Student: The target is a response regulator receiver domain-containing protein from Hyphomicrobiales: MRILVVEDDPLIREFVVDALREEGHQVIHAADGEEALAWCKRKVAEVLVTDVKLPGKIDGWQIAEQCREHDPRLPVIYATGFSPVTPRPVAGSLVLQKPYHPDQVVAAIREMTGRKR

The starting antibody Fv is: VH: QVQLVQSGAEVKETGESLNISCKVSGNPSLSRSISWVRQMPGNGLEWMGRIRPYYGSPNYRPSFQGHVTISADKSTSTAYLQWRSLKASDTAMYYCARPTKAEINGTEIVAQFAIWGQGTMVTVSS VL: EIVMTQSPLTLPVTPGAPASISCRSSQSLLLSDGKNLLDWYLQKPGQSPQLLIYLASNRLSGVPDRFSGSGSGTDFTLKISRVEAEDVGVYYCMQFFDGRDFGQGTRLEIK

Here is the predicted structure of the unmutated complex.
């Protein structure tokens, strides 16, 4: 599947990307919300995996909401730590608590998509 | 450039413990998995499980869960396969293997088990 | 667990002749993007396995073009257009759609 991964930490991004690619996924990655939204406009992603807290003005809640405007049924997985912002997950999304193992992201995608047959 | 170097052959008796190793040389990524693959005498290949050295939590094929322990030392880029108490049926060749990057039409993908260790023969007499 | 079934289990071939090895999976290995999560490996006598074909049809760099992979879903084929002496060994398919499962292997022999 084509997966959009939004993560600003280059080491954590590499680890998540590697884990997803080992399961046969295509991975598009972004370091911030501006880059992520540019990908969402192209409607190339089948799943969104996003960190909640990101550099700049755009957080993971906003990314998911705006990507859902272009693709209302887009599966969304959030990675969250401590945040003073009130959570507002999109309908049917999953939330992973930091710290997480990249294989938890793999498992979450399998659960949400059923590895379309 | 990246190579997997395994520890030497072992001759053991039933009930003994064993720890065999697979060291990644070169400039390895700690996020890439290292898998263990068993080959019993005269038989095919069996995937046993894998580990990502940075994280240290293994994934097992269910039939191997609880029978072996897979671990890693990220500071040395080394994966381990361990038995608490060997059985004669553990006599086999053990390989480690890991993926590498590849591309198809400009899209980055991962080629499974593109790099293999030389194997560690384990012989367990009763 | 996905059961991987290879045929034949032993394949004697005259040098220069073509060879064909079948691999069948108990479940579809086809992803929504058209990729089949199946690899082919060769283990030559006394050696570690080596990857030949990834994602059903892609030759790894350095693999001779006489090797080709095809198929989709549950049925896959590895072909060798003209068998050479160095091709002797055991060929395995492997799925990675859910976990990792190898086929039982096909022993290629020169007769």
């Amino acid at each position: 599947m084509r997966i959009l991964v939004v993560e600003d930490d280059p080491l954590i991004r590499e680890f998540v990307v590697d884990a997803l690619r080992e399961e046969g996924h295509q991975v598009i990655h972004a370091a911030d919300g501006e880059e992520a939204l540019a990908w969402c406009k192209r409607k190339v992603a089948e799943v969104l995996v996003t960190d909640v807290k990101l550099p700049g003005k755009i957080d993971g809640w906003q990314i998911a909401e705006q990507c859902r405007e272009h693709d209302p049924r887009l599966p969304v997985i959030y990675a969250t730590g401590f945040s003073p912002v009130t959570p507002r997950p999109v309908a049917g999304s999953l939330v992973l608590q930091k710290p997480y193992h990249p294989d938890q992201v793999v498992a979450a995608i399998r659960e949400m998509t059923g590895r379309k047959r | 450039q990246v190579q997997l170097v395994q520890s030497g052959a072992e001759v053991k008796e039933t009930g003994e413990s064993l720890n065999i190793s697979c060291k990644v040389s070169g400039n390895p990524s700690l996020s890439r998995s290292i898998s263990w693959v068993r080959q019993m005498p005269g038989n095919g290949l069996e995937w046993m499980g894998r580990i990502r050295p940075y994280y240290g939590s293994p994934n097992y094929r269910p039939s191997f869960q609880g029978h072996v322990t897979i671990s890693a030392d990220k500071s040395t880029s080394t994966a381990y396969l361990q038995w608490r108490s060997l059985k004669a049926s553990d006599t086999a060749m053990y390989y480690c293997a890991r993926p590498t990057k590849a591309e198809i039409n400009g899209t980055e993908i991962v080629a499974q088990f593109a790099i293999w260790g030389q194997g560690t023969m384990v012989t367990v007499s009763s | 667990e996905i059961v991987m079934t290879q045929s034949p289990l032993t394949l004697p071939v005259t040098p220069g002749a073509p060879a064909s090895i079948s691999c069948r999976s108990s479940q579809s290995l086809l992803l929504s993007d058209g990729k089949n999560l199946l690899d082919w490996y060769l283990q030559k006598p006394g050696q570690s396995p080596q990857l030949l074909i990834y994602l059903a049809s892609n030759r790894l760099s350095g693999v001779p073009d006489r090797f080709s992979g095809s198929g989709s879903g549950t049925d896959f084929t590895l072909k060798i257009s003209r068998v050479e002496a160095e091709d002797v060994g055991v060929y395995y398919c492997m799925q990675f759609f859910d976990g990792r499962d190898f086929g039982q292997g096909t022993r290629l022999e020169i007769k």

Tutor: Every structure and outcome here comes from prediction rather than measurement.

Student: Numbering each chain sequentially, will the target be bound less tightly with glutamate in place of light Asp98?

Tutor: No, about equally tightly in the prediction, so the starting design remains the running best. This CDR-L3 aspartate forms a salt bridge with target Arg110, whereas the longer glutamate only grazes Arg110 and Arg117. That suggests the bridge contributes little.

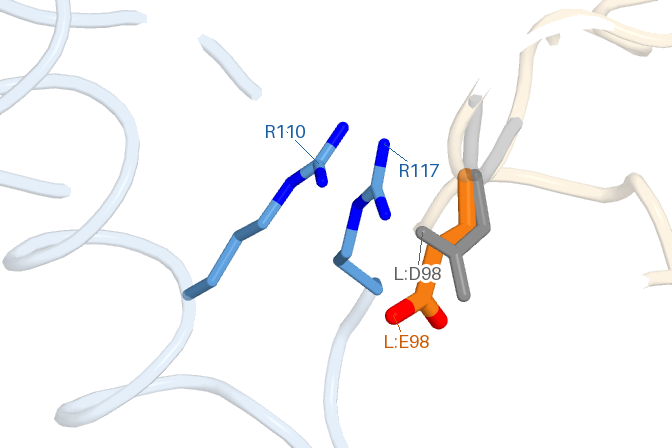
Glutamate (orange) in place of light Asp98 (gray), with target Arg110 and Arg117 (blue). Throughout, dashed lines are the polar contacts of just the one model drawn; some don't hold up in repeat predictions, and the text doesn't count them.

Student: Sort histidine in place of light Leu31 into one of three bins: stronger binder, weaker binder, or no change.

Tutor: No predicted change, so it is not kept. Leucine, in CDR-L1, rests against target Arg115. Histidine instead meets target His25 and hydrogen bonds to the backbone of Met1 and Gly24, apparently an even trade.

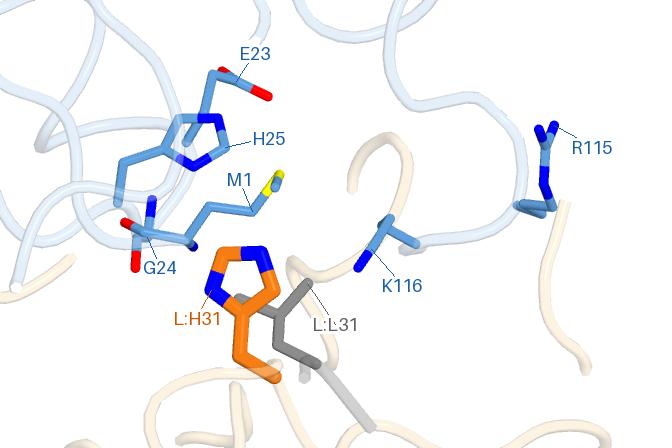
Histidine in place of light Leu31, with target Met1, Gly24, His25 and Arg115.

Student: Tyrosine in place of heavy Gln112, with glutamine in place of light Leu31, would impair recognition. True?

Tutor: Not true; modelled recognition stays steady, and the running best stands. In CDR-H3, tyrosine replaces a hydrogen bond to target Glu22's backbone with packing against that residue. The light glutamine leaves target Arg115 to bond with Gly24's backbone. These exchanges may offset each other.

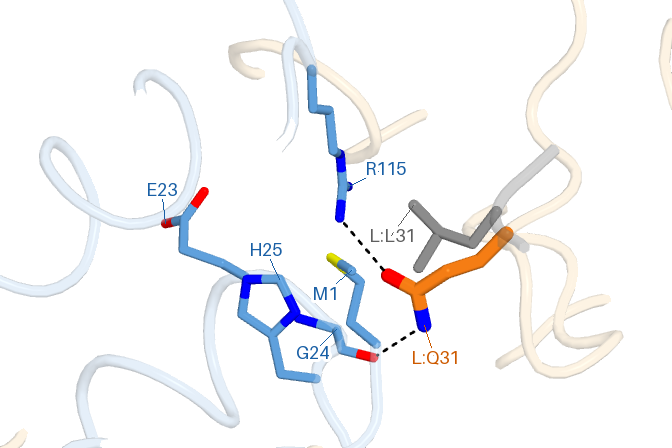
Glutamine in place of light Leu31, with target Gly24 and Arg115.

Student: Is glycine in place of heavy Ser31 bad news for binding?

Tutor: No, it is predicted to be good news, and this becomes the running best. The CDR-H1 serine lies against target Phe15 and hydrogen bonds to Asp18, while glycine hardly reaches Phe15. Light Asp98 picks up a contact with target Arg117, but the contacts do not really explain the gain.

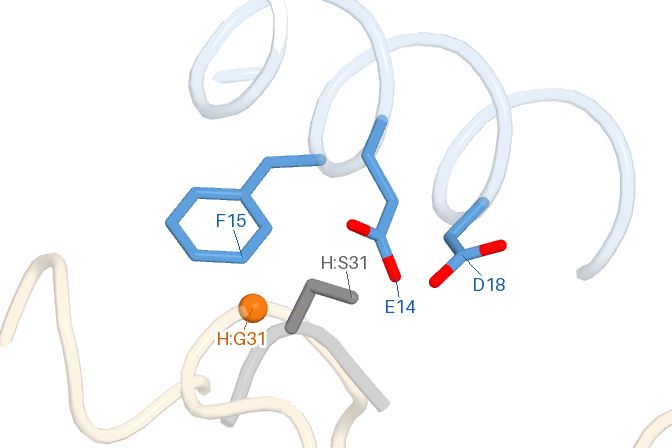
Glycine in place of heavy Ser31, with target Glu14, Phe15 and Asp18.

Student: Does methionine in place of heavy Tyr55, with aspartate in place of light Leu37, weaken binding?

Tutor: Yes, predicted binding falls sharply, and both are dropped. The CDR-H2 tyrosine sits against target Phe15, His101 and Pro102; methionine misses His101. In CDR-L1, aspartate trades leucine's contact with target Gly24 for salt bridges to Lys116 and Arg117, and several backbone hydrogen bonds disappear elsewhere. Either the lost ring or the new charge could be responsible.

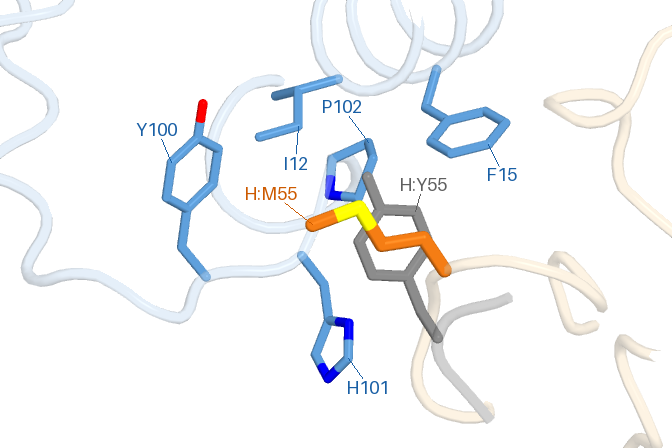
Methionine in place of heavy Tyr55, with target Phe15, His101 and Pro102.

Student: How is recognition affected by histidine in place of heavy Ser29 and glycine in place of heavy Tyr55?

Tutor: It suffers greatly in the model, so neither is kept. Histidine hydrogen bonds to target Glu14 and Asp18, which serine only brushed. But glycine gives up all the tyrosine's packing, making just a backbone hydrogen bond to target His101. The missing ring is the likelier cause, though this step does not isolate it.

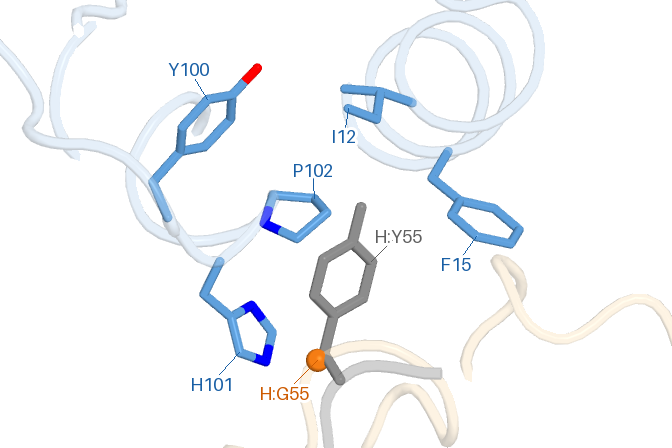
Glycine in place of heavy Tyr55, with target Phe15, His101 and Pro102.

Student: Will the target be bound less tightly with lysine in place of heavy Arg52?

Tutor: Yes, far less tightly by prediction, so arginine stays. From CDR-H2 it touches target Ala19 and forms salt bridges with both Glu22 and Asp103. Lysine keeps Ala19 and Asp103 but loses Glu22, and heavy Arg50 also parts from Asp103. Charge alone seems insufficient; arginine's broad, branched tip probably lets it span both acids.

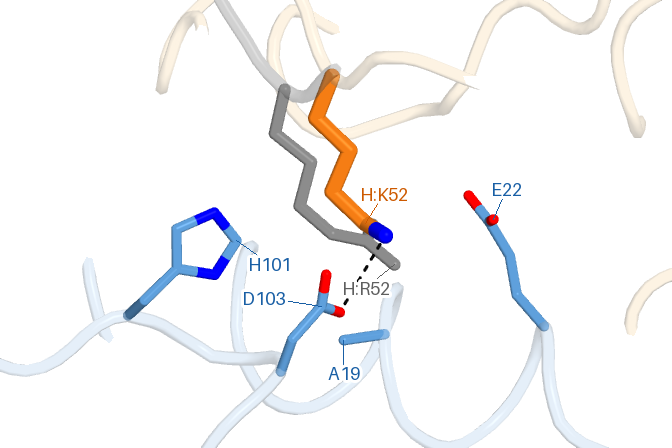
Lysine in place of heavy Arg52, with target Ala19, Glu22 and Asp103.

Student: Stronger, weaker or no change: where does glycine in place of light Asp98 belong?

Tutor: No change is predicted, and the running best stands. Glycine loses the salt bridge to target Arg110 and most of the contact with Arg117. As with glutamate here, the bridge looks dispensable.

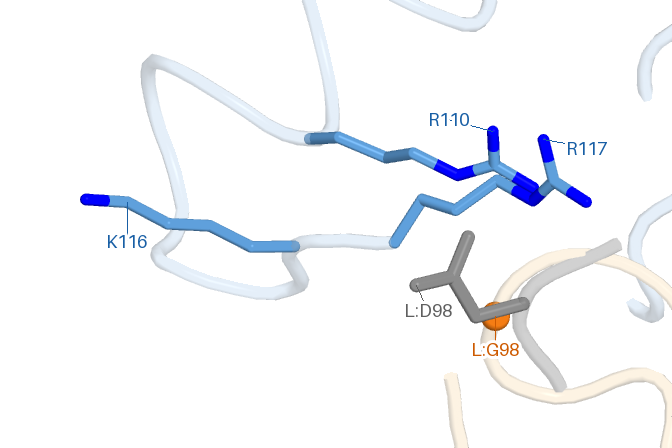
Glycine in place of light Asp98, with target Arg110 and Arg117.

Student: Asparagine in place of heavy Tyr55, with alanine in place of heavy Asn59, would impair recognition. True?

Tutor: True, computed recognition is badly impaired, and both are discarded. The new asparagine hydrogen bonds to target His101 but abandons Phe15 and Pro102. Alanine loses only a faint contact with target Asp103. Both may matter, but I infer that polar bonds are a poor replacement for the ring's broad packing.

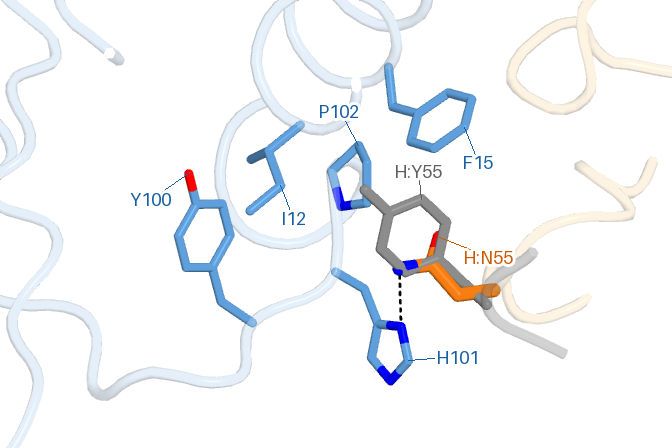
Asparagine in place of heavy Tyr55, with target Phe15, His101 and Pro102.

Student: Is phenylalanine in place of heavy Tyr55, with leucine in place of light Phe97, bad news for binding?

Tutor: Yes, the prediction is worse, though less severely than with the earlier Tyr55 replacements, and neither is kept. Phenylalanine still covers target Phe15, His101 and Pro102, which may explain the milder loss. In CDR-L3, leucine gives up packing and a backbone hydrogen bond with target Arg115 and leans on Arg117 instead. The cost could lie there or in tyrosine's missing hydroxyl.

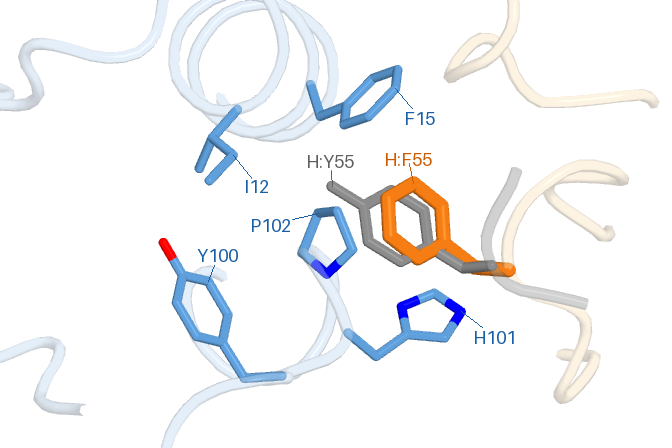
Phenylalanine in place of heavy Tyr55, with target Phe15, His101 and Pro102.

Student: Does asparagine in place of heavy Arg32 weaken binding?

Tutor: Yes, by a large predicted margin, so it is dropped. This CDR-H1 arginine forms a salt bridge with Asp18 on a target helix. The shorter, neutral asparagine hydrogen bonds to target Glu22 instead, which apparently cannot replace the charge pair.

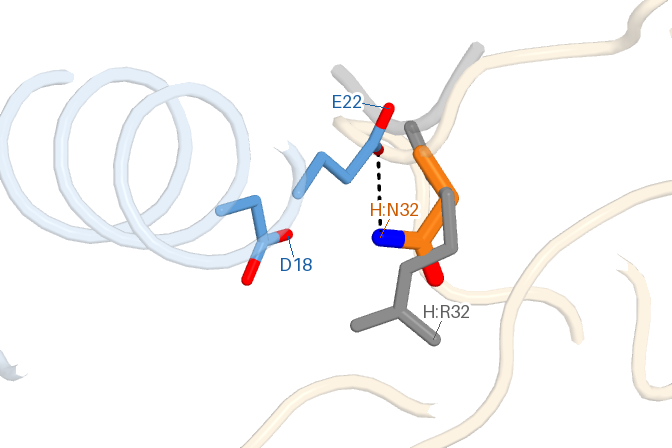
Asparagine in place of heavy Arg32, with target Asp18 and Glu22.

Student: What does histidine in place of heavy Arg32 do to recognition?

Tutor: Modelled recognition suffers heavily, and arginine stays. Histidine, usually uncharged, scarcely reaches target Asp18 or Glu22. With either replacement, heavy Ser29 gains a hydrogen bond to Asp18 without rescuing the design, suggesting that this acid wants a long, positive partner.

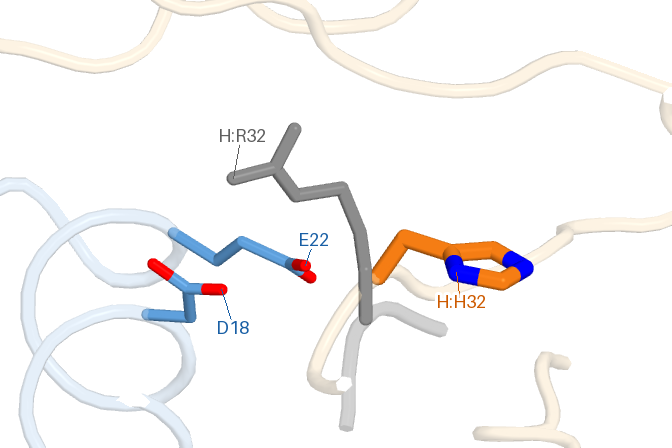
Histidine in place of heavy Arg32, with target Asp18 and Glu22.

Student: Will the target be bound less tightly with methionine in place of heavy Val110 and asparagine in place of light Lys35?

Tutor: No, it is expected to be bound more tightly, and both join the running best. In CDR-H3, methionine keeps valine's contacts with target Arg21 and Glu22 and extends to Asp18. In CDR-L1, asparagine loses lysine's hydrogen bond to target Gly24's backbone, while light Asp33 gains one to target Gln26. Fuller coverage of the helix plausibly helps, but neither substitution can be credited alone.

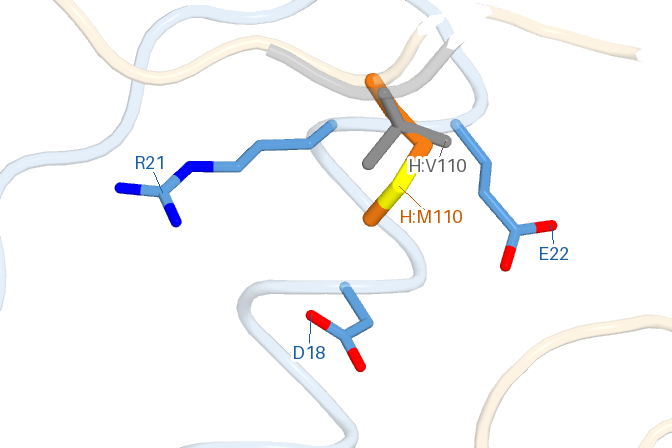
Methionine in place of heavy Val110, with target Asp18, Arg21 and Glu22.

Student: Which bin fits asparagine in place of heavy Arg50 with glutamine in place of heavy Ser57: stronger, weaker or no change?

Tutor: No change in predicted binding, so neither is carried forward. Arginine's salt bridges to target Glu22, Glu23 and Asp103 all vanish. Elsewhere in CDR-H2, glutamine settles against target His101 and heavy Asn59 hydrogen bonds to target Asp103. Either these compensate, or Arg50 matters less than its contacts suggest.

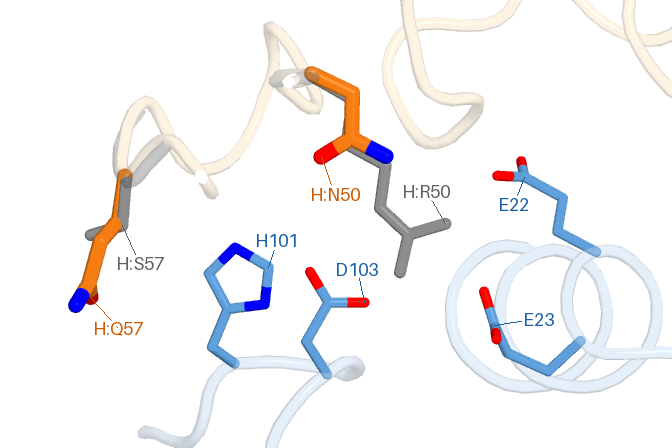
Asparagine in place of heavy Arg50 and glutamine in place of heavy Ser57, with target Glu22, Glu23, His101 and Asp103.

Student: Alanine in place of light Leu31 would impair recognition. True?

Tutor: Not true; predicted recognition holds steady, and the running best stands. Alanine touches target Arg117 where leucine touched Arg115. With histidine and glutamine also tolerated, this position seems undemanding.

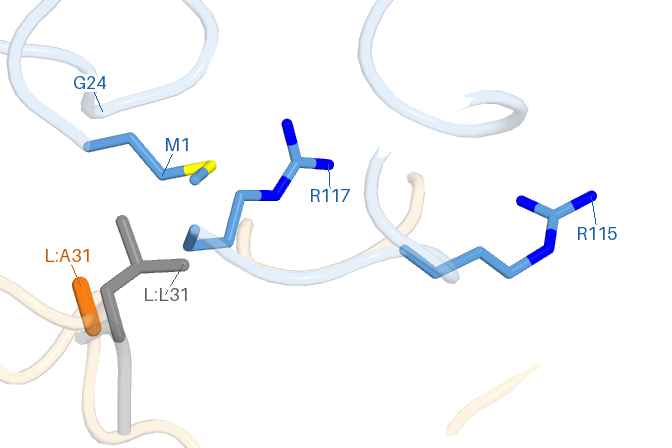
Alanine in place of light Leu31, with target Arg115 and Arg117.

Student: Which design is best overall?

Tutor: The one with glycine in place of heavy Ser31, methionine in place of heavy Val110 and asparagine in place of light Lys35. It is predicted to bind far better than the start, with a confidently modelled interface: VH: QVQLVQSGAEVKETGESLNISCKVSGNPSLGRSISWVRQMPGNGLEWMGRIRPYYGSPNYRPSFQGHVTISADKSTSTAYLQWRSLKASDTAMYYCARPTKAEINGTEIMAQFAIWGQGTMVTVSS VL: EIVMTQSPLTLPVTPGAPASISCRSSQSLLLSDGNNLLDWYLQKPGQSPQLLIYLASNRLSGVPDRFSGSGSGTDFTLKISRVEAEDVGVYYCMQFFDGRDFGQGTRLEIK

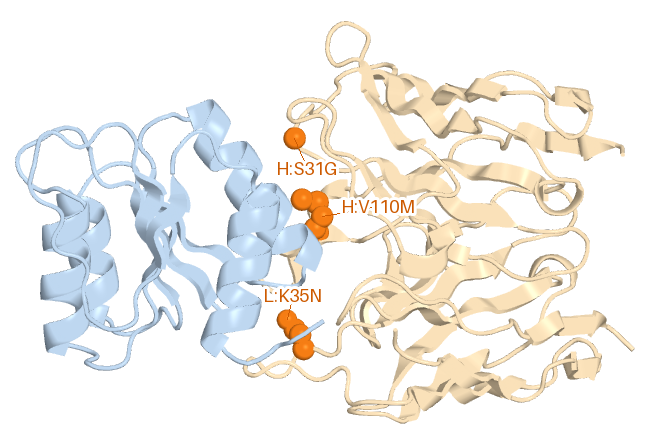
The final complex, with the target pale blue, the binder pale orange and side chains that differ from the start as orange spheres.

Student: What does this target want from a binder?

Tutor: The predictions favor arginines facing its acidic surface: heavy Arg32 for target Asp18, and heavy Arg52 for target Glu22 and Asp103. Single substitutions support both. They also favor an aromatic ring, preferably tyrosine, at heavy position 55 against target Phe15, His101 and Pro102, although that evidence comes from paired substitutions. Glycine suits heavy position 31, and methionine at heavy 110 does well alongside asparagine at light 35.

Light positions 31 and 98 tolerate variety, and heavy Arg50 is replaceable, at least together with glutamine at heavy 57. The predictions argue against shortening or neutralising heavy Arg32, using lysine for heavy Arg52, or giving up the ring at heavy 55, even when new hydrogen bonds appear in exchange.